Designing a minibinder against a Fusobacterium DUF3592 protein

The target is a DUF3592 domain-containing protein from Fusobacterium, and the sequence used here may be a single domain of it. Its binding site combines a largely hydrophobic helical surface with a region of loops and strand that carries aromatic, aliphatic and basic side chains.

Target sequence: MGAGLVLIAVGVWLMMKKSKIEAEIYKGTIVGLTKFNRYYIVRFECDGEIVEAKTIEGGLLNSEDKVGEEIEIEYNKEQPEVCSIKGANRGYILIIAGIIFILIRAM

Starting design, an 88-residue helical minibinder: SLVSVIYEETGDPNFEREFEEMLEEVRRGPGSRDERIERALRRLRRVMRRLRRRLRRRFPVFSDDFIDQLLDIFADMLFDMLEEAADQ

Predicted structure:
Amino acid sequence: MGAGLVLIAVGVWLMMKKSKIEAEIYKGTIVGLTKFNRYYIVRFECDGEIVEAKTIEGGLLNSEDKVGEEIEIEYNKEQPEVCSIKGANRGYILIIAGIIFILIRAM
Amino acid sequence: SLVSVIYEETGDPNFEREFEEMLEEVRRGPGSRDERIERALRRLRRVMRRLRRRLRRRFPVFSDDFIDQLLDIFADMLFDMLEEAADQ
Repeated sequence: MGAGLVLIAVGVWLMMKKSKIEAEIYKGTIVGLTKFNRYYIVRFECDGEIVEAKTIEGGLLNSEDKVGEEIEIEYNKEQPEVCSIKGANRGYILIIAGIIFILIRAM
Repeated sequence: SLVSVIYEETGDPNFEREFEEMLEEVRRGPGSRDERIERALRRLRRVMRRLRRRLRRRFPVFSDDFIDQLLDIFADMLFDMLEEAADQ
């Protein structure tokens, strides 16, 4: 029970934090990985210029086969070093997992 | 703590011990900071594959994609702990 609640709380916090940041959607290409294959580096065009930013979503477990893929990212010019993969809802993942963990234990 | 969450939800009796061994490798193992982290990360990846199988069995309601995303989050958080340990 405690583990599920912790995951839900972190997930809710992540969703609330994300909704406070204005970001626009861009289409980019994964061109590389950071050290230890931890994060993706995405190249896209913003305001007529080519930008490279790293994703906040990690690739530690599945990263190398993704290089060269086109993806949609959310990018905020006020935080130019990072972007977020569109549809990668880390908050939703944690909340759903936490709810399921609680429900299974209650049975 | 995250380690306890992972233990409780996966039911892996060896996880806590193996993660402590990874921390010890990063803190006091041979080689450079990056070499120690790389060895611990290789072990973390093996452990995460084991946790994936346990989650698939224990929670069949989760799709494979959902489990992969969840484990990416766990791995990212655990890796932060390893990097922090490397600096001590």

All structures and effects described here come from computer predictions, not measurements.

At the start, the binder's first helix lies against target A3 and L7, and its third helix meets target K35, F36, L60 and L61. The following loop and fourth helix cover the target helix from R90 to I104, and the fourth helix also reaches target R38 and Y39. Each trial mutates the current lead, initially the starting design, and is compared with it.

Trial 1. After F59Y, the predicted affinity for the target is about the same. Both rings at this binder loop position rest against target F101 and I104, so the added hydroxyl appears to be tolerated without contributing much. The mutation is not kept.

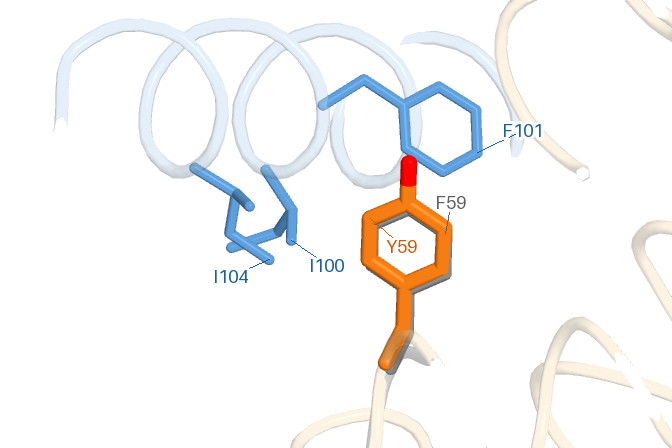
Binder F59Y beside target I100, F101 and I104, with the old side chain in gray, the new one in orange and target residues in blue. Dashes in these pictures mark polar contacts in a single prediction; the text follows the consensus of the predictions, so the two can differ.

Trial 2. With M48F and L70R introduced, the computed affinity falls. Binder position 48, in the third helix, still touches target L61. In the fourth helix, L70 lies against target I93 and A97, whereas arginine only grazes target L94, and binder F62 and I73 lose hydrophobic contacts too. A charge on this nonpolar surface is a likely cause, though the two mutations are not separated. Neither is kept.

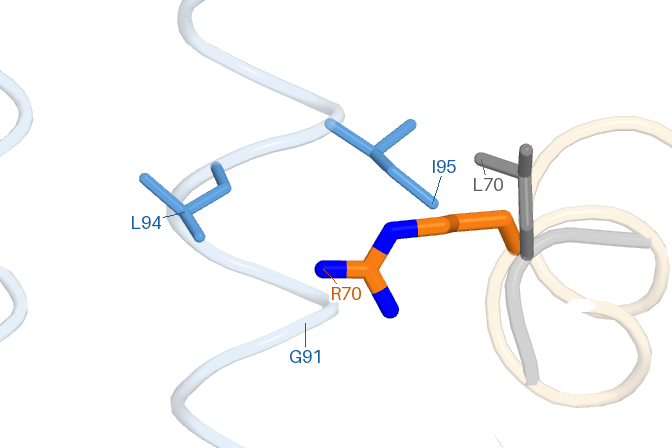
Binder L70R near target G91, L94 and I95, with the old binder laid onto the new pose.

Trial 3. In the variant with F59M and F66G, the modelled interaction is roughly preserved. Glycine in the fourth helix gives up the ring that covers target I93, I96 and A97. However, binder F62 picks up target I93 and I96, M59 meets target A97, I100 and F101, and binder L55 reaches target F101. This repacking may offset the missing ring. The current lead stays.

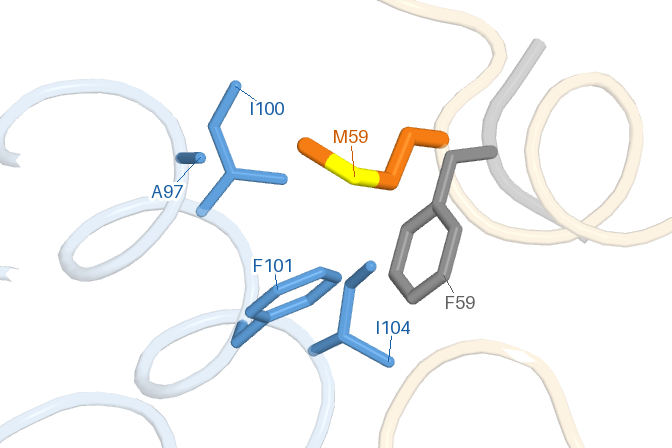
Binder F59M with target A97, I100, F101 and I104.

Trial 4. The D80E variant shows essentially unchanged predicted binding. The longer acid in the fourth helix loses the salt bridge to target R38, and binder D76 loses its backbone hydrogen bond with that arginine. Binder D76 and E83 still pair with its charge, which may cushion the change. D80 is retained.

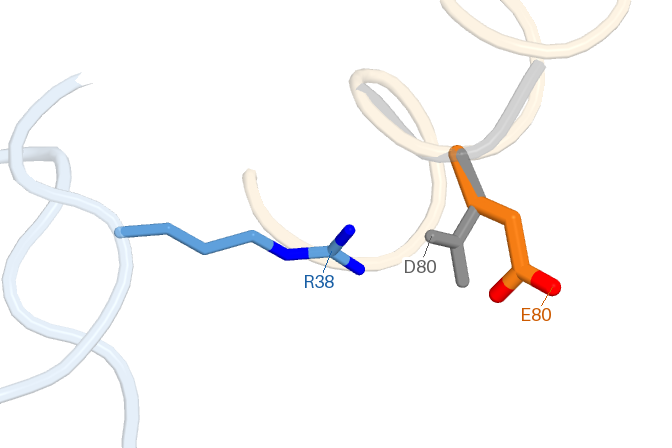
Binder D80E next to target R38.

Trial 5. D72E on the binder moves predicted binding up against the current lead. Aspartate at this fourth-helix position only brushes the target loop at G58, L61 and N62. Glutamate lies against target G59 and L61 and hydrogen-bonds to the backbone of L60, L61 and N62, as well as to the N62 side chain. Its extra methylene probably brings the carboxylate within reach of the loop's amide groups. Binder A75 also gains contact with target L60, while D76 settles against target Y39 and loses its salt bridge to target R90. This variant becomes the current lead.

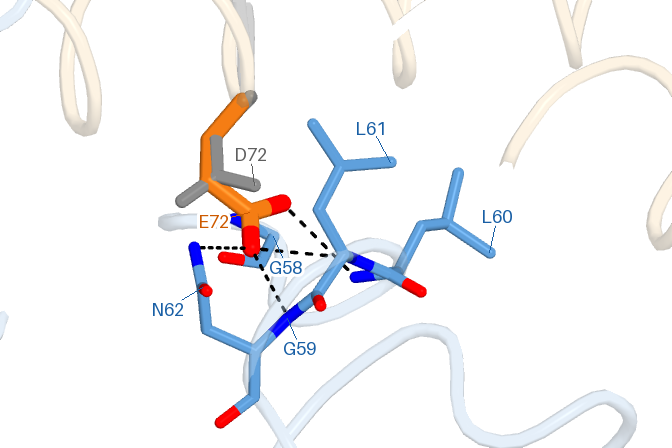
Binder D72E with target G58, G59, L60, L61 and N62.

Trial 6. What L51I and F59Y together produce is tighter predicted binding. Binder position 51, in the third helix, has no lasting contact with the target before or after, and Y59 keeps the phenylalanine's partners, target F101 and I104. Binder E38 newly touches target F36, but the contacts do not clearly explain the gain. F59Y alone is neutral in the starting design, so L51I or the combination may be responsible. Both join D72E in the current lead.

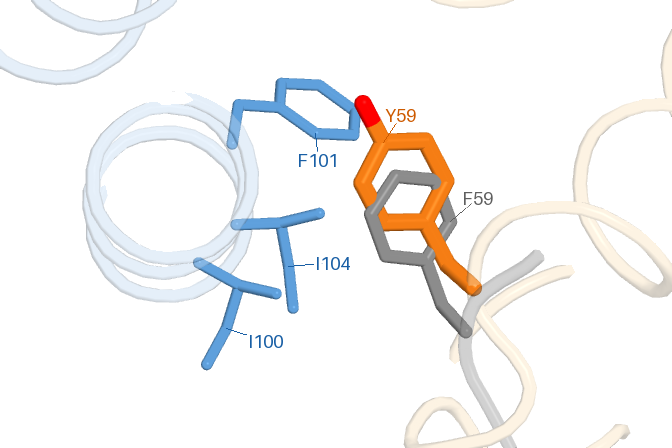
Binder F59Y with target I100, F101 and I104.

Trial 7. After Q69E and D76E, both in the fourth helix, the expected affinity is far lower. Binder position 69 still touches target I93, but now places a charge beside it. E76 keeps the salt bridge to target R38 and the contacts with target Y39, yet loses the backbone hydrogen bond with R38. Either change could be costly, and both are dropped.

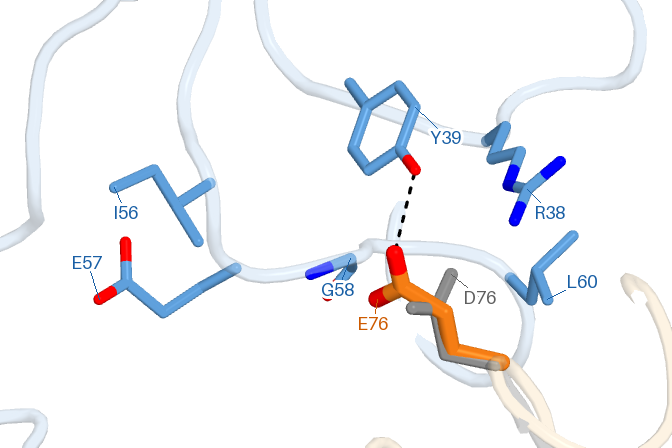
Binder D76E among target R38, Y39, I56, E57, G58 and L60.

Trial 8. With R58Y and F79W introduced, the modelled affinity falls. Tyrosine at the end of the third helix removes a positive charge near target R105 but makes no stable contact itself. In the fourth helix, W79 meets target F36, R38 and L60 just as phenylalanine does, while binder L41 loses target L60. The larger ring may crowd this spot, although R58Y could also contribute. Neither is kept.

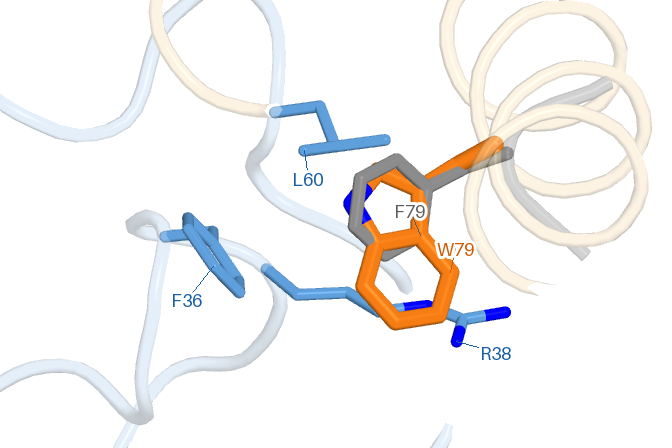
Binder F79W with target F36, R38 and L60.

Trial 9. In the D76F variant, the predicted interaction is greatly weakened. The ring still lies against target R38 and Y39, but the aspartate's salt bridge and hydrogen bonds are gone, and binder E72 loses its bond to the side chain of target N62. This single mutation suggests that nonpolar contact cannot replace the polar network here. D76 stays.

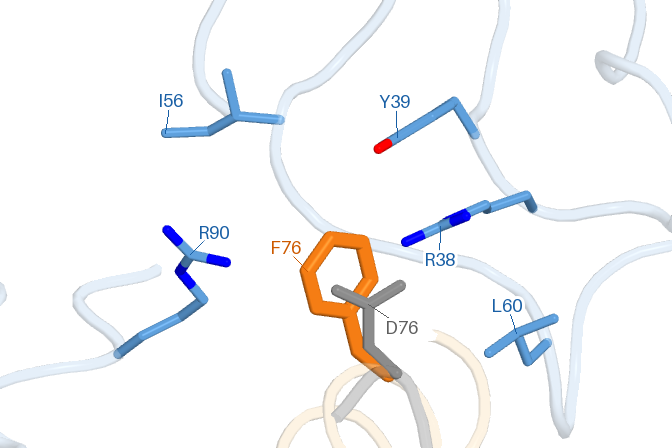
Binder D76F among target R38, Y39, I56, L60 and R90.

Trial 10. The variant with D34M and M48Y, both in the third helix, shows reduced predicted binding. M34 touches target K35 and F36 but cannot form the aspartate's salt bridge to K35. Y48 remains against target L61, and binder E8 loses a backbone hydrogen bond with target R105. The lost charge pair and the bulkier residue at 48 are both plausible causes. The current lead is unchanged.

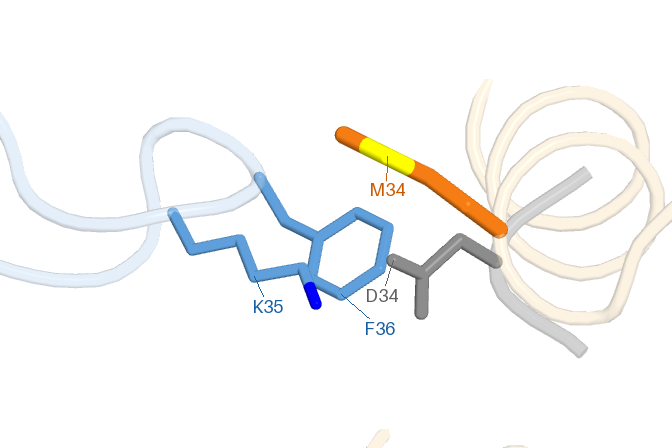
Binder D34M beside target K35 and F36.

Trial 11. L41N and D76Y on the binder send computed binding sharply down. In the third helix, N41 trades hydrophobic contact with target L60 for a hydrogen bond to the backbone of target F36. Y76 keeps the backbone hydrogen bond with target R38 but loses the salt bridge and the hydrogen bond to target Y39. Binder E72 again loses its bond to the target N62 side chain. The resemblance to D76F points to position 76, without clearing L41N. Both are discarded.

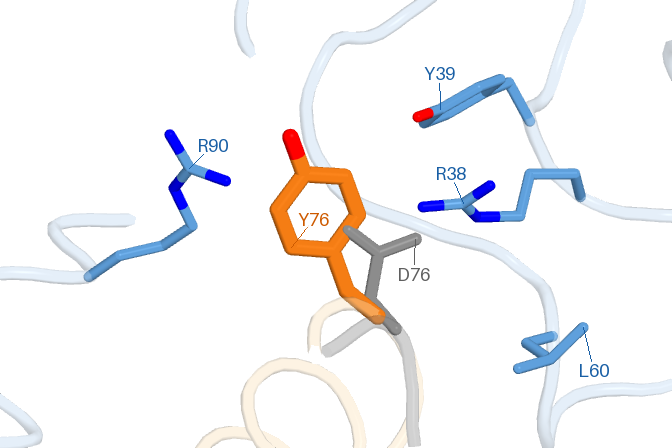
Binder D76Y with target R38, Y39, L60 and R90.

Trial 12. What V26A produces is essentially unaltered predicted binding. Neither side chain at this second-helix position holds a contact with the target. The contact between binder E38 and target F36 disappears, which suggests that it matters little. The mutation is not carried forward.

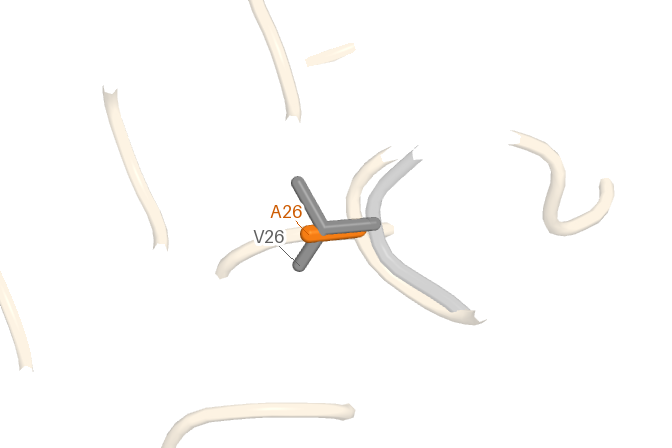
Binder V26A, with no target residue close enough to be drawn.

Trial 13. After M77V and D80W, both in the fourth helix, the predicted affinity is lower. Valine loses the methionine's glancing contact with target V10, tryptophan gives up the salt bridge to target R38, and binder V5 loses target V6. Since D80E loses the same bridge at no clear cost, the bulk of tryptophan, the missing negative charge or valine's poor fit to helices may matter more. Neither mutation is kept.

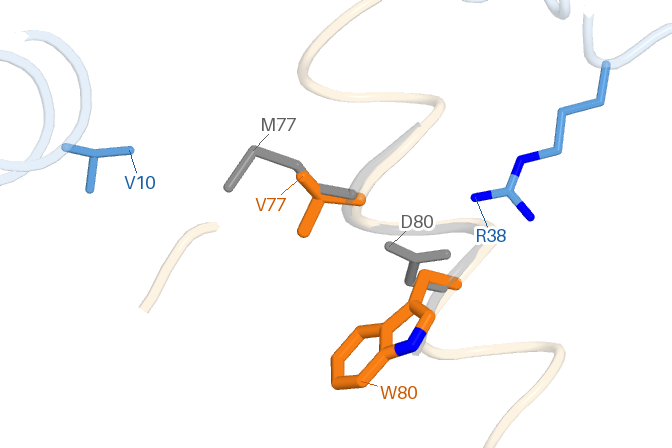
Binder D80W and M77V with target V10 and R38.

Trial 14. With V5E and M48L introduced, the expected affinity falls. In the first helix, V5 sits against target A3, V6 and L7, while glutamate retains only A3. L48 still meets target L61. Other contacts shift both ways: binder L2 and I6 pick up target V6 and L7, for example, and binder A75 loses target L61. A charge probably suits the nonpolar patch poorly, but M48L may share the cost. The current lead stays.

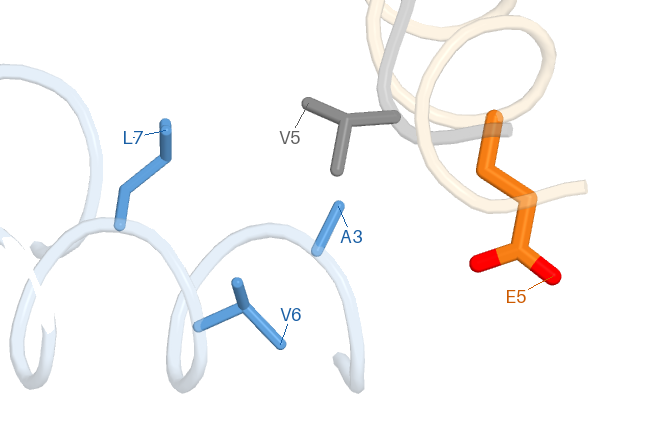
Binder V5E beside target A3, V6 and L7.

Trial 15. In the variant with E9N and M48Y, the modelled interaction is weakened. The shorter, neutral N9 in the first helix keeps target F101 but loses target A3 and the salt bridge to target R105. Y48 again touches target L61. The lost bridge may matter, although M48Y also appears in trial 10 and could contribute to both declines. Neither is kept.

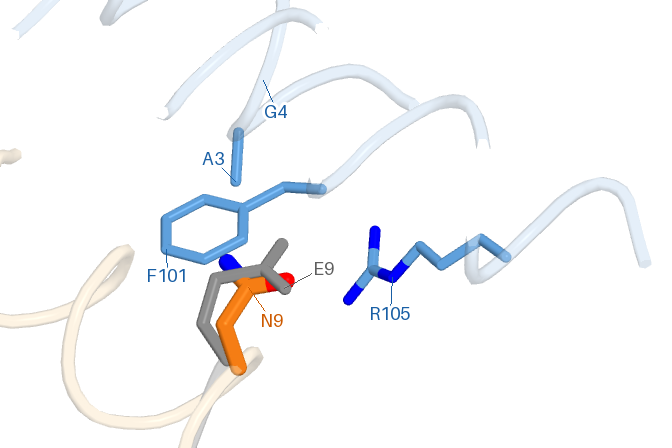
Binder E9N with target A3, G4, F101 and R105.

Trial 16. The variant with Y59F and E72Q shows greatly reduced predicted binding. F59 keeps target F101 and I104 and adds I100. Q72 hydrogen-bonds to the backbone of target G58 and L61, but the bonds to target L60 and N62 are lost. Because phenylalanine and tyrosine perform alike in trial 1, E72Q is the likelier cause: a neutral amide cannot accept hydrogen bonds as a carboxylate does. Both mutations are dropped.

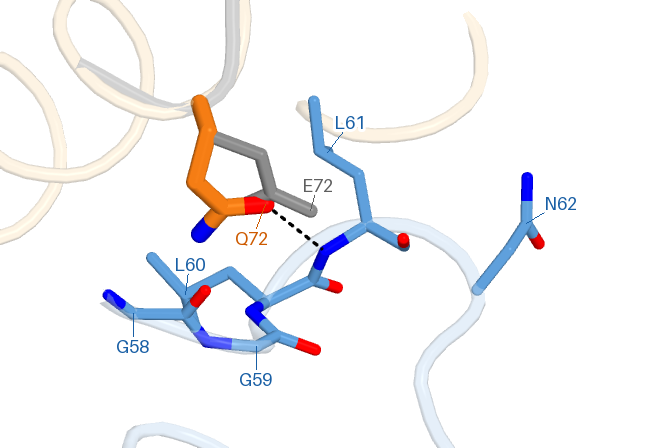
Binder E72Q with target G58, G59, L60, L61 and N62.

The best design overall is the lead from trial 6, carrying L51I, F59Y and D72E. It is predicted to bind far better than the starting design, and its interface is modelled with confidence.

Final sequence: SLVSVIYEETGDPNFEREFEEMLEEVRRGPGSRDERIERALRRLRRVMRRIRRRLRRRYPVFSDDFIDQLLEIFADMLFDMLEEAADQ

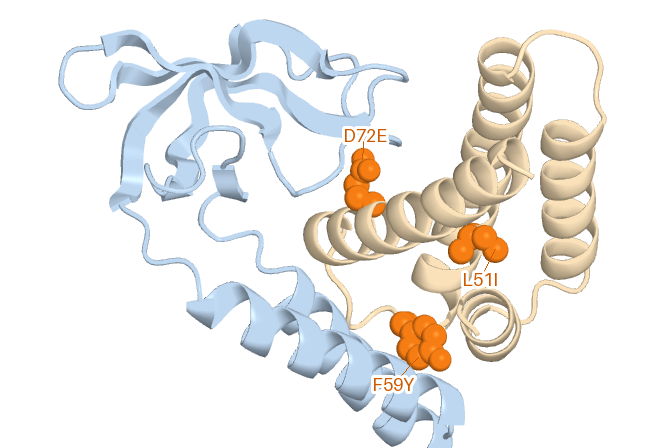
The whole final complex, with the target in pale blue, the binder in pale orange and the side chains changed by L51I, F59Y and D72E as orange spheres.

Above all, the predictions favor well-placed acids on the binder's fourth helix. Position 72 does best with glutamate, long enough to reach the backbone of target L60 to N62, and position 76 with aspartate, paired with target R38 and Y39. Binder D80 and E83 add charge beside target R38, while D34 and E9 pair with target K35 and R105, though their individual value is less certain.

Around these acids, the predictions favor nonpolar contact: binder V5 against target A3, V6 and L7, binder L41, M48 and F79 around target F36, L60 and L61, and binder F62, L70 and I73 along the target helix bearing I93 to F101. Binder positions 59 and 66 appear more forgiving, and I51 with Y59 is favored as a pair. The clearest thing to avoid is an aromatic residue at binder position 76. On the weaker evidence of paired mutations, the predictions also disfavor glutamine at 72, glutamate at both 69 and 76, charges at 5 or 70, tryptophan at 79 or 80, and the tested replacements for M48.